The target is a NifU-family protein from Gemella, part of the SUF system that assembles iron–sulfur clusters. The site is a mostly helical surface with adjoining loops, where aliphatic side chains lie among lysines and other polar residues.

Target sequence: MSFSDLKDLYKQVILDHSKHPRNYGVIEDSYKLEMLNPSCGDKITVSMCIENNIITDIKFIGTGCSISLASASMLTEELKGLSVEKANEKIKDFLNMIMGTEYDADNLEDSISLENISKLPARVKCATLAWKITEKILEENKNS

The binder is a nanobody of 112 residues, with this starting sequence: EVQLVESGGGLVQAGGSLRLSCVASGISDDLFFAAWYRQPPGNERDWVATIFGDETFYADSVKGRFTVSRDNAKNTLYLQMNSLEPEDTATYYCWDFFDDIWGQGTLVTVSS

Backbone model:
Amino acid sequence: MSFSDLKDLYKQVILDHSKHPRNYGVIEDSYKLEMLNPSCGDKITVSMCIENNIITDIKFIGTGCSISLASASMLTEELKGLSVEKANEKIKDFLNMIMGTEYDADNLEDSISLENISKLPARVKCATLAWKITEKILEENKNS
Amino acid sequence: EVQLVESGGGLVQAGGSLRLSCVASGISDDLFFAAWYRQPPGNERDWVATIFGDETFYADSVKGRFTVSRDNAKNTLYLQMNSLEPEDTATYYCWDFFDDIWGQGTLVTVSS
Repeated sequence: MSFSDLKDLYKQVILDHSKHPRNYGVIEDSYKLEMLNPSCGDKITVSMCIENNIITDIKFIGTGCSISLASASMLTEELKGLSVEKANEKIKDFLNMIMGTEYDADNLEDSISLENISKLPARVKCATLAWKITEKILEENKNS
Repeated sequence: EVQLVESGGGLVQAGGSLRLSCVASGISDDLFFAAWYRQPPGNERDWVATIFGDETFYADSVKGRFTVSRDNAKNTLYLQMNSLEPEDTATYYCWDFFDDIWGQGTLVTVSS
């Protein structure tokens, strides 16, 4: 795959997730949290089921720009079935990528398509909203 | 081999208008996800506007006055700047998200 083919793939991955979001909805009787991004008006709810330290199901619902919706879709697809520990590792690498700091690219899947958001600070909140919601859900259920 | 070239800058009086162009060559995504930045004299580069497909986003300082758009047939990104103020004086750069490249910039000077 040539360099231009890879970038064309990244474009298609982002578009596909924004137009056909995976795991869209809300899970009844779940860990859930909603956050609002006032900068662009995005509002995302993430809900998940955790059984025996495994994220057995995860969904999102909300309104927002295509970047925030695509990022949330990628998150749900990448975290479903992971242990909480592995999910936290993946979240950390994604957030580091977006902030422009060192990260393990092998630990990211479709979400790597957003790698250059680090050069676009105005979109950082859009790209990270669902990931920060999930980080908070996992954090609140770790030490209580 | 991927290049962005801005043009359309110049001297304009406050209240005036300018349209900047950014012409792309060798770009795989056709400026599908791109942005305008500006660097005022002696200052850091500030974000101005972003386009992703048909969605547009603007810094608060330019909202309502500036419009970003794209002409796919010409591989060109535009920034229409209306109601210009002296504070809009800067070198304006375009940036392509997927190729992570910048243009050389075009200078806009707004006189009072």

Residues are numbered sequentially along each chain, not by an antibody scheme. All structures here are generated by a model, and the effects on binding are predicted from them rather than measured.

At the start, the binder's CDR3 lies against the target stretches Lys7–Ile14 and Leu114–Leu120. CDR2 covers the region around target Ser66, CDR1 reaches target Leu15, Ile67 and Leu120, and framework residues meet target Lys119, Leu120 and Ala122. Each step mutates the working design, the best binder found so far, and is judged against it.

## Step 1: Phe98Tyr

Phe98Tyr, in CDR3, is expected to hurt. The original ring rests against target Tyr10, Lys11 and Ile14, while its backbone hydrogen-bonds to target Lys7. The mutant cannot be placed reliably on the target, so it is only an inference that this patch has no good place for a hydroxyl. Phe98 stays.

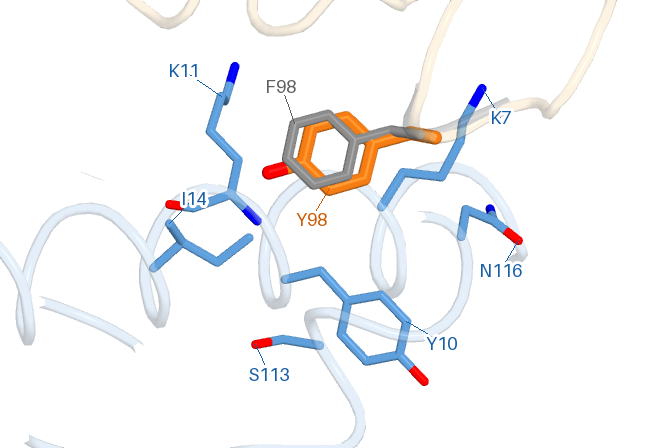
Phe98Tyr near target Tyr10, Lys11 and Ile14, with the old side chain in gray, the new one in orange and target residues in blue. The close-ups each come from a single predicted structure, whose polar contacts are dashed; some don't hold up in repeat predictions, and the text doesn't count them.

## Step 2: Asp100Leu

Asp100Leu, also in CDR3, is predicted to destabilize the complex and is dropped. Aspartate contacts target Asn116 and forms a salt bridge with target Lys119. Leucine, for which no dependable structure emerges, removes both charge and polarity, and this step cannot tell which loss matters.

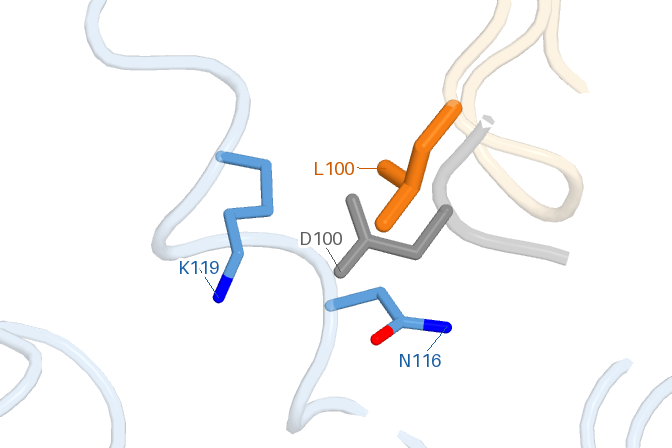
Asp100Leu beside target Asn116 and Lys119.

## Step 3: Ser28Phe

The CDR1 mutation Ser28Phe leaves the prediction essentially unchanged. Serine only grazes target Ser4 and Asp8, and the much larger ring does no more. This polar rim seems to offer it little to bury against, and the working design keeps serine.

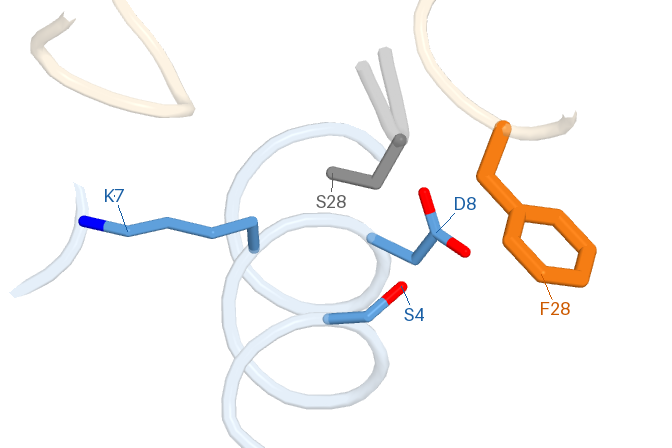
Ser28Phe near target Ser4, Lys7 and Asp8.

## Step 4: Glu55Ser

With Glu55Ser in CDR2, the nanobody is less likely to bind, by the model. Glutamate lies against target Cys65 and Ser66 and hydrogen-bonds to both the backbone and the side chain of the latter. Serine is probably too short to do the same, although the mutant's placement is uncertain. Glu55 is retained.

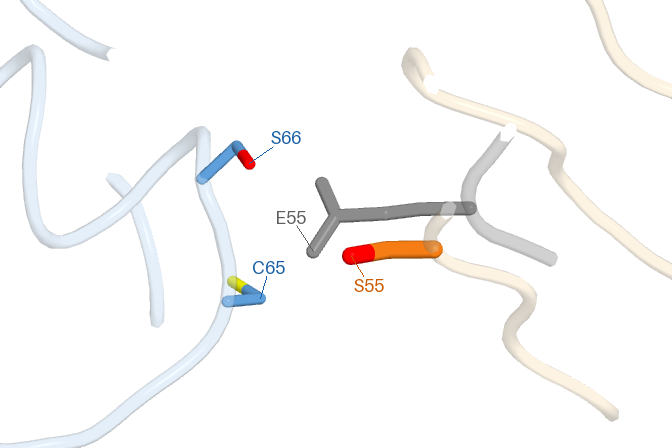
Glu55Ser beside target Cys65 and Ser66.

## Step 5: Phe33Tyr/Asp100Gln

The pair Phe33Tyr/Asp100Gln comes out behind in the prediction, and neither mutation is kept. Binder Phe33, in CDR1, sits among target Ile67, Ile117 and Leu120, where a hydroxyl could be costly to bury. Glutamine lengthens the side chain at 100 and removes the charge facing target Lys119. With simultaneous changes and no trustworthy structure, the loss cannot be assigned to either.

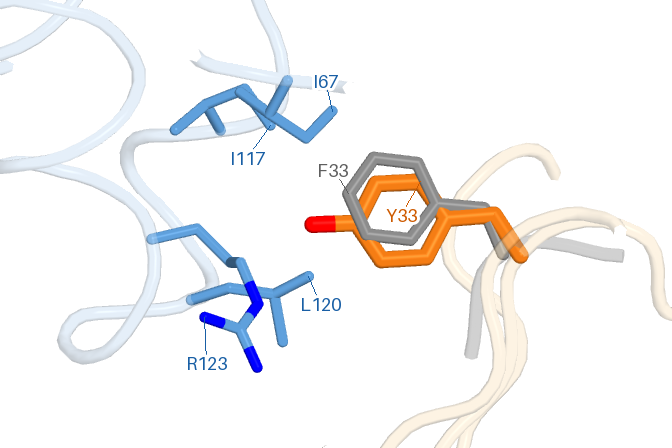
Phe33Tyr among target Ile67, Ile117, Leu120 and Arg123.

## Step 6: Phe98Gln

Phe98Gln is expected to reduce affinity and is set aside. A flexible amide replaces the ring that meets target Tyr10, Lys11 and Ile14, and the model finds no convincing way to seat the mutant. Together with the tyrosine result, this suggests a preference for a wholly nonpolar side chain.

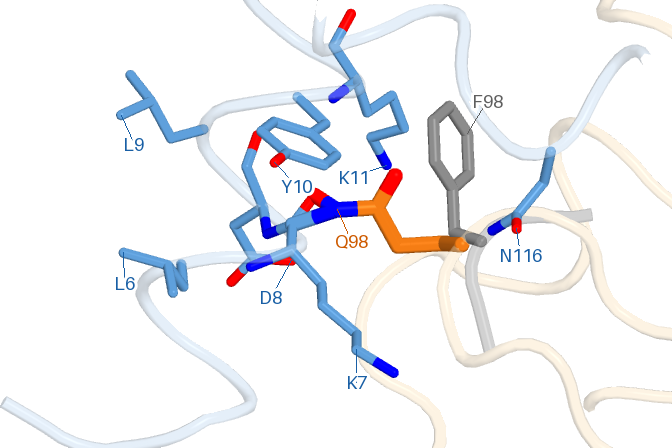
Phe98Gln near target Lys7, Tyr10 and Lys11.

## Step 7: Asp100Asn

Asp100Asn is predicted to make no appreciable difference, so aspartate stays in the working design. Asparagine still touches target Asn116 but gives up the salt bridge to target Lys119. The charge therefore appears dispensable, and leucine's drawback was more likely its shape or lack of polarity.

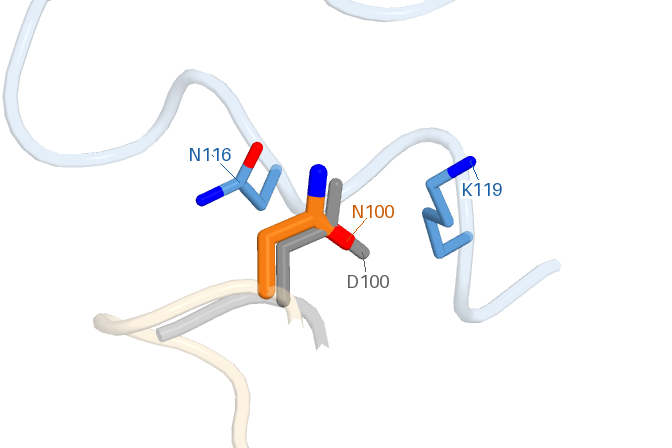
Asp100Asn beside target Asn116 and Lys119.

## Step 8: Phe52Leu

In CDR2, Phe52Leu is predicted to destabilize the complex. The phenylalanine spans two parts of the target, Ile14 and Leu15 on one side and Ser66 and Ile67 on the other. Leucine is also hydrophobic but may lack the breadth to bridge them; its own contacts cannot be read with confidence. Phe52 remains.

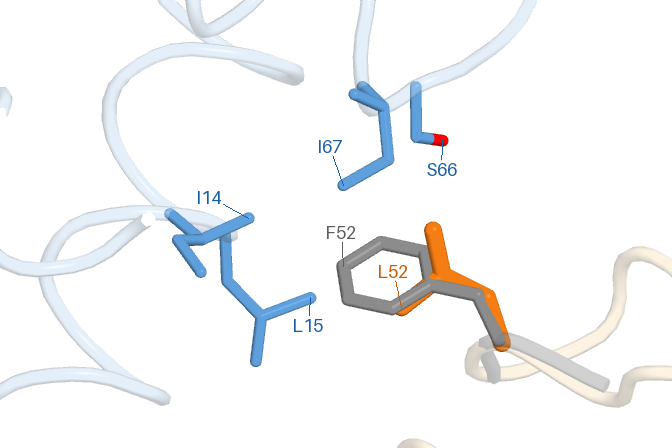
Phe52Leu among target Ile14, Leu15, Ser66 and Ile67.

## Step 9: Phe33Trp

Phe33Trp is expected to hurt and is not adopted. The space bounded by target Ile67, Ile117 and Leu120 accepts a phenyl ring, but an indole may crowd it, as tyrosine might also have done. No reliable structure of the mutant is available to confirm this.

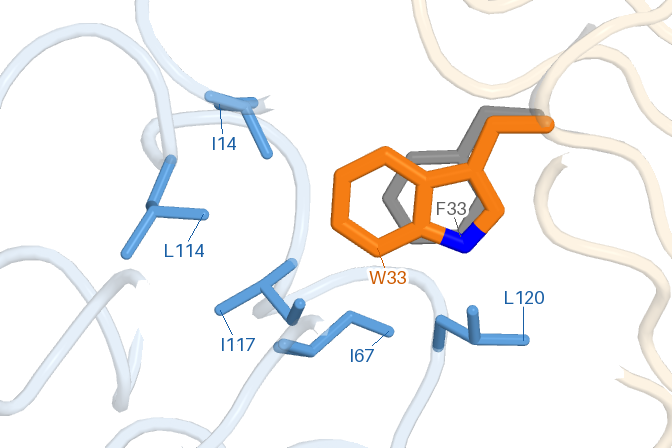
Phe33Trp among target Ile67, Ile117 and Leu120.

## Step 10: Asp99Trp

Asp99Trp, in CDR3, is expected to enhance affinity greatly. Aspartate's only contact is a hydrogen bond from its backbone to target Lys7, whereas tryptophan lies against target Phe3, Ser4 and Lys7. The gain plausibly comes from burying new surface on the target's first helix, where an aromatic ring and the hydrocarbon stem of a lysine both suit an indole. Trp99 enters the working design.

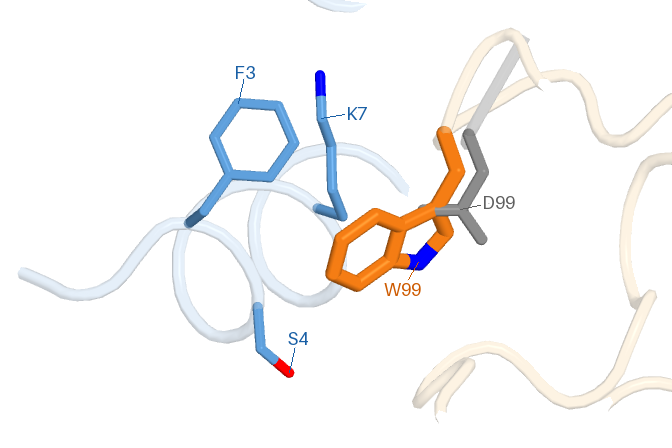
Asp99Trp beside target Phe3, Ser4 and Lys7.

## Step 11: Phe97Tyr/Asp100Asn

Together, the CDR3 mutations Phe97Tyr/Asp100Asn are predicted to stabilize the complex, and both are carried forward. Tyrosine preserves the ring's contacts with target Leu114, Asn116 and Ile117, though not Leu120, and adds hydrogen bonds to the target backbone from Ser113 to Asn116. Binder Asn100 touches target Asn116 and Lys119 without a salt bridge. Since Asp100Asn was neutral alone, tyrosine is the likelier source of the gain, though this step does not isolate it.

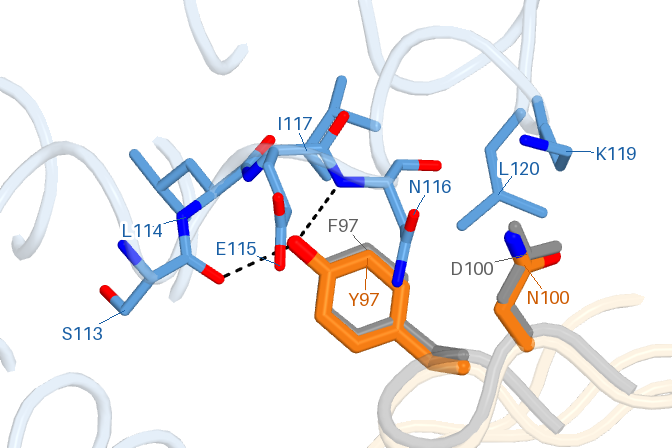
Phe97Tyr/Asp100Asn beside target Ser113 to Ile117, Lys119 and Leu120.

## Step 12: Trp99Asp

The reversion Trp99Asp comes out far behind in the prediction. Aspartate now forms a salt bridge with target Lys7, but the contacts with target Phe3 and Ser4 vanish. Elsewhere, target Leu120 trades contact with binder Thr50 for binder Tyr37. An ion pair is apparently a poor substitute for the surface the indole covers, and Trp99 stays.

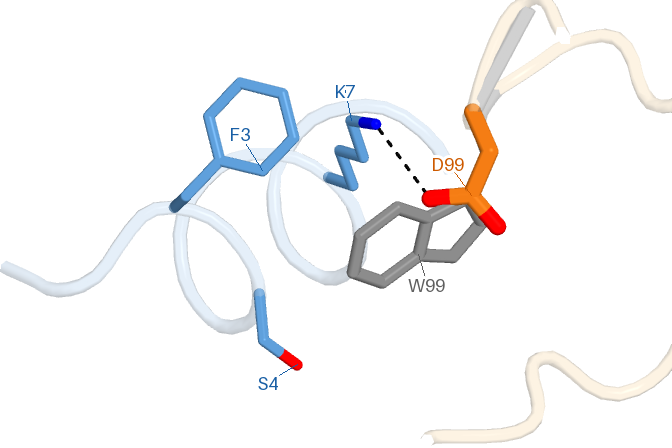
Trp99Asp beside target Phe3, Ser4 and Lys7.

## Step 13: Tyr97Phe

Tyr97Phe, made with binder Asn100 left in place, is expected to reduce affinity. The ring still meets target Leu114, Asn116 and Ile117, but the hydroxyl's bonds to the target backbone are gone, and binder Asn100 loses touch with target Lys119. This isolates the hydroxyl as useful, so Tyr97 is kept. The same group was unfavorable at binder position 98, which suggests that it pays only where partners await it.

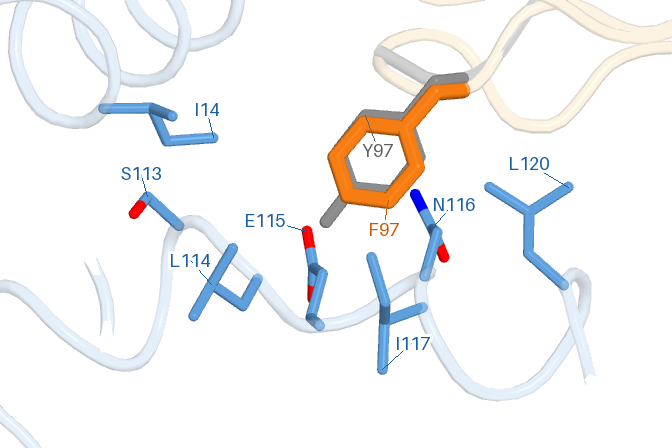
Tyr97Phe beside target Ser113 to Ile117 and Leu120.

## Step 14: Phe33Leu

Phe33Leu makes the nanobody far less likely to bind, by the model, and is rejected. Leucine loses target Ile67 and Ile117 and only brushes target Leu120, while binder Phe52 parts from target Leu15. The smaller residue seems to underfill the hydrophobic patch. As tryptophan also fell behind, size and shape appear to matter here as well as hydrophobicity.

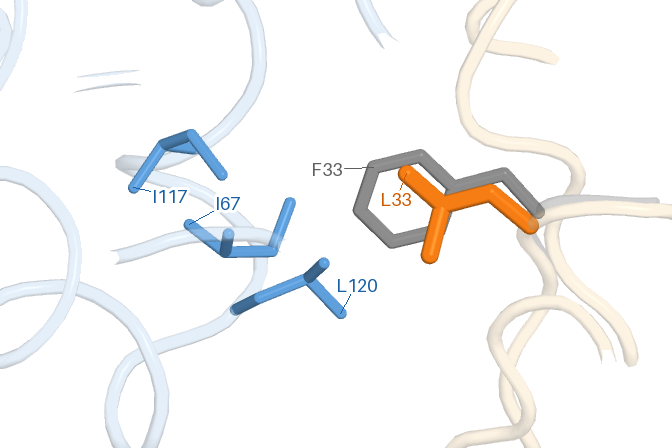
Phe33Leu among target Ile67, Ile117 and Leu120.

## Step 15: Ala35Gly

Ala35Gly, at the end of CDR1, is predicted to destabilize the complex severely. Alanine makes only a glancing contact with target Leu120; glycine makes no steady contact, and binder Tyr37 comes against that leucine. These small changes do not explain so large a loss. Glycine may loosen the strand or leave a cavity, and Ala35 is retained.

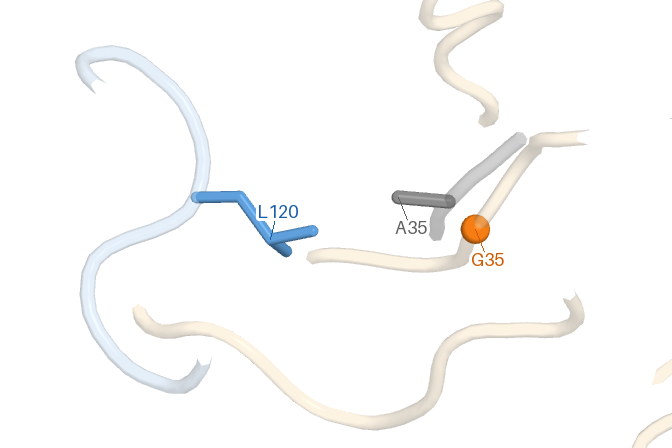
Ala35Gly near target Leu120.

## Step 16: Thr50Val

Thr50Val, in CDR2, is expected to help and joins the working design. Both residues touch target Leu120, but valine presents a methyl in place of a hydroxyl, probably a better neighbor for a leucine. Binder Tyr37 also gains contact with target Leu120, although it did so in unfavorable steps too, so that alone cannot account for the gain.

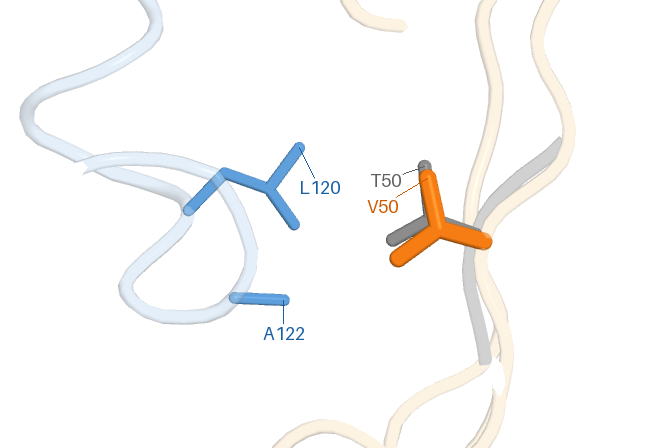
Thr50Val near target Leu120 and Ala122.

## The resulting design

The best design carries Thr50Val/Phe97Tyr/Asp99Trp/Asp100Asn. It comes out far ahead of the start in the prediction, and its interface is modelled with confidence.

Final sequence: EVQLVESGGGLVQAGGSLRLSCVASGISDDLFFAAWYRQPPGNERDWVAVIFGDETFYADSVKGRFTVSRDNAKNTLYLQMNSLEPEDTATYYCWDYFWNIWGQGTLVTVSS

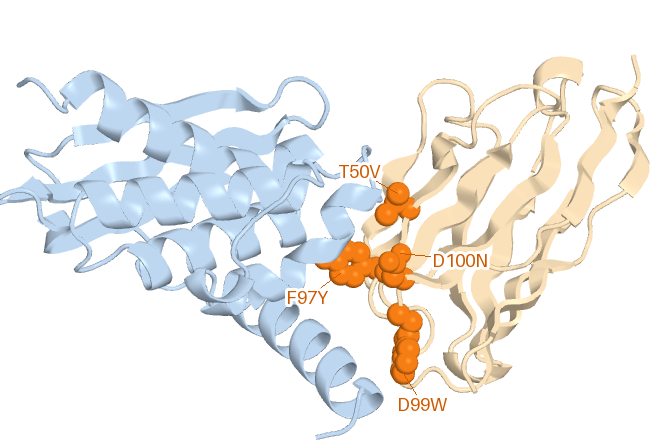
The whole final complex, with the target in pale blue, the binder in pale orange and the side chains that differ from the start as orange spheres.

The predictions favor a closely fitted hydrophobic center around target Ile67, Ile117 and Leu120. The binder supplies it with phenylalanine at 33 and 52 and valine at 50, supported by alanine at 35. Along the target's first helix, they favor a plain phenyl ring at binder position 98 and tryptophan at 99, the source of the largest gain.

Polar groups are favored where they have definite partners: binder Tyr97 at the target backbone from Ser113 to Asn116, and binder Glu55 at target Ser66. Binder position 100 accepts aspartate or asparagine, and position 28 gains nothing from a phenyl ring.

By these predictions, the changes to avoid in the binder are resizing Phe33, shrinking Phe52 or Glu55, placing glycine at 35, adding polarity at 98, putting leucine at 100, and trading Trp99 for a salt bridge.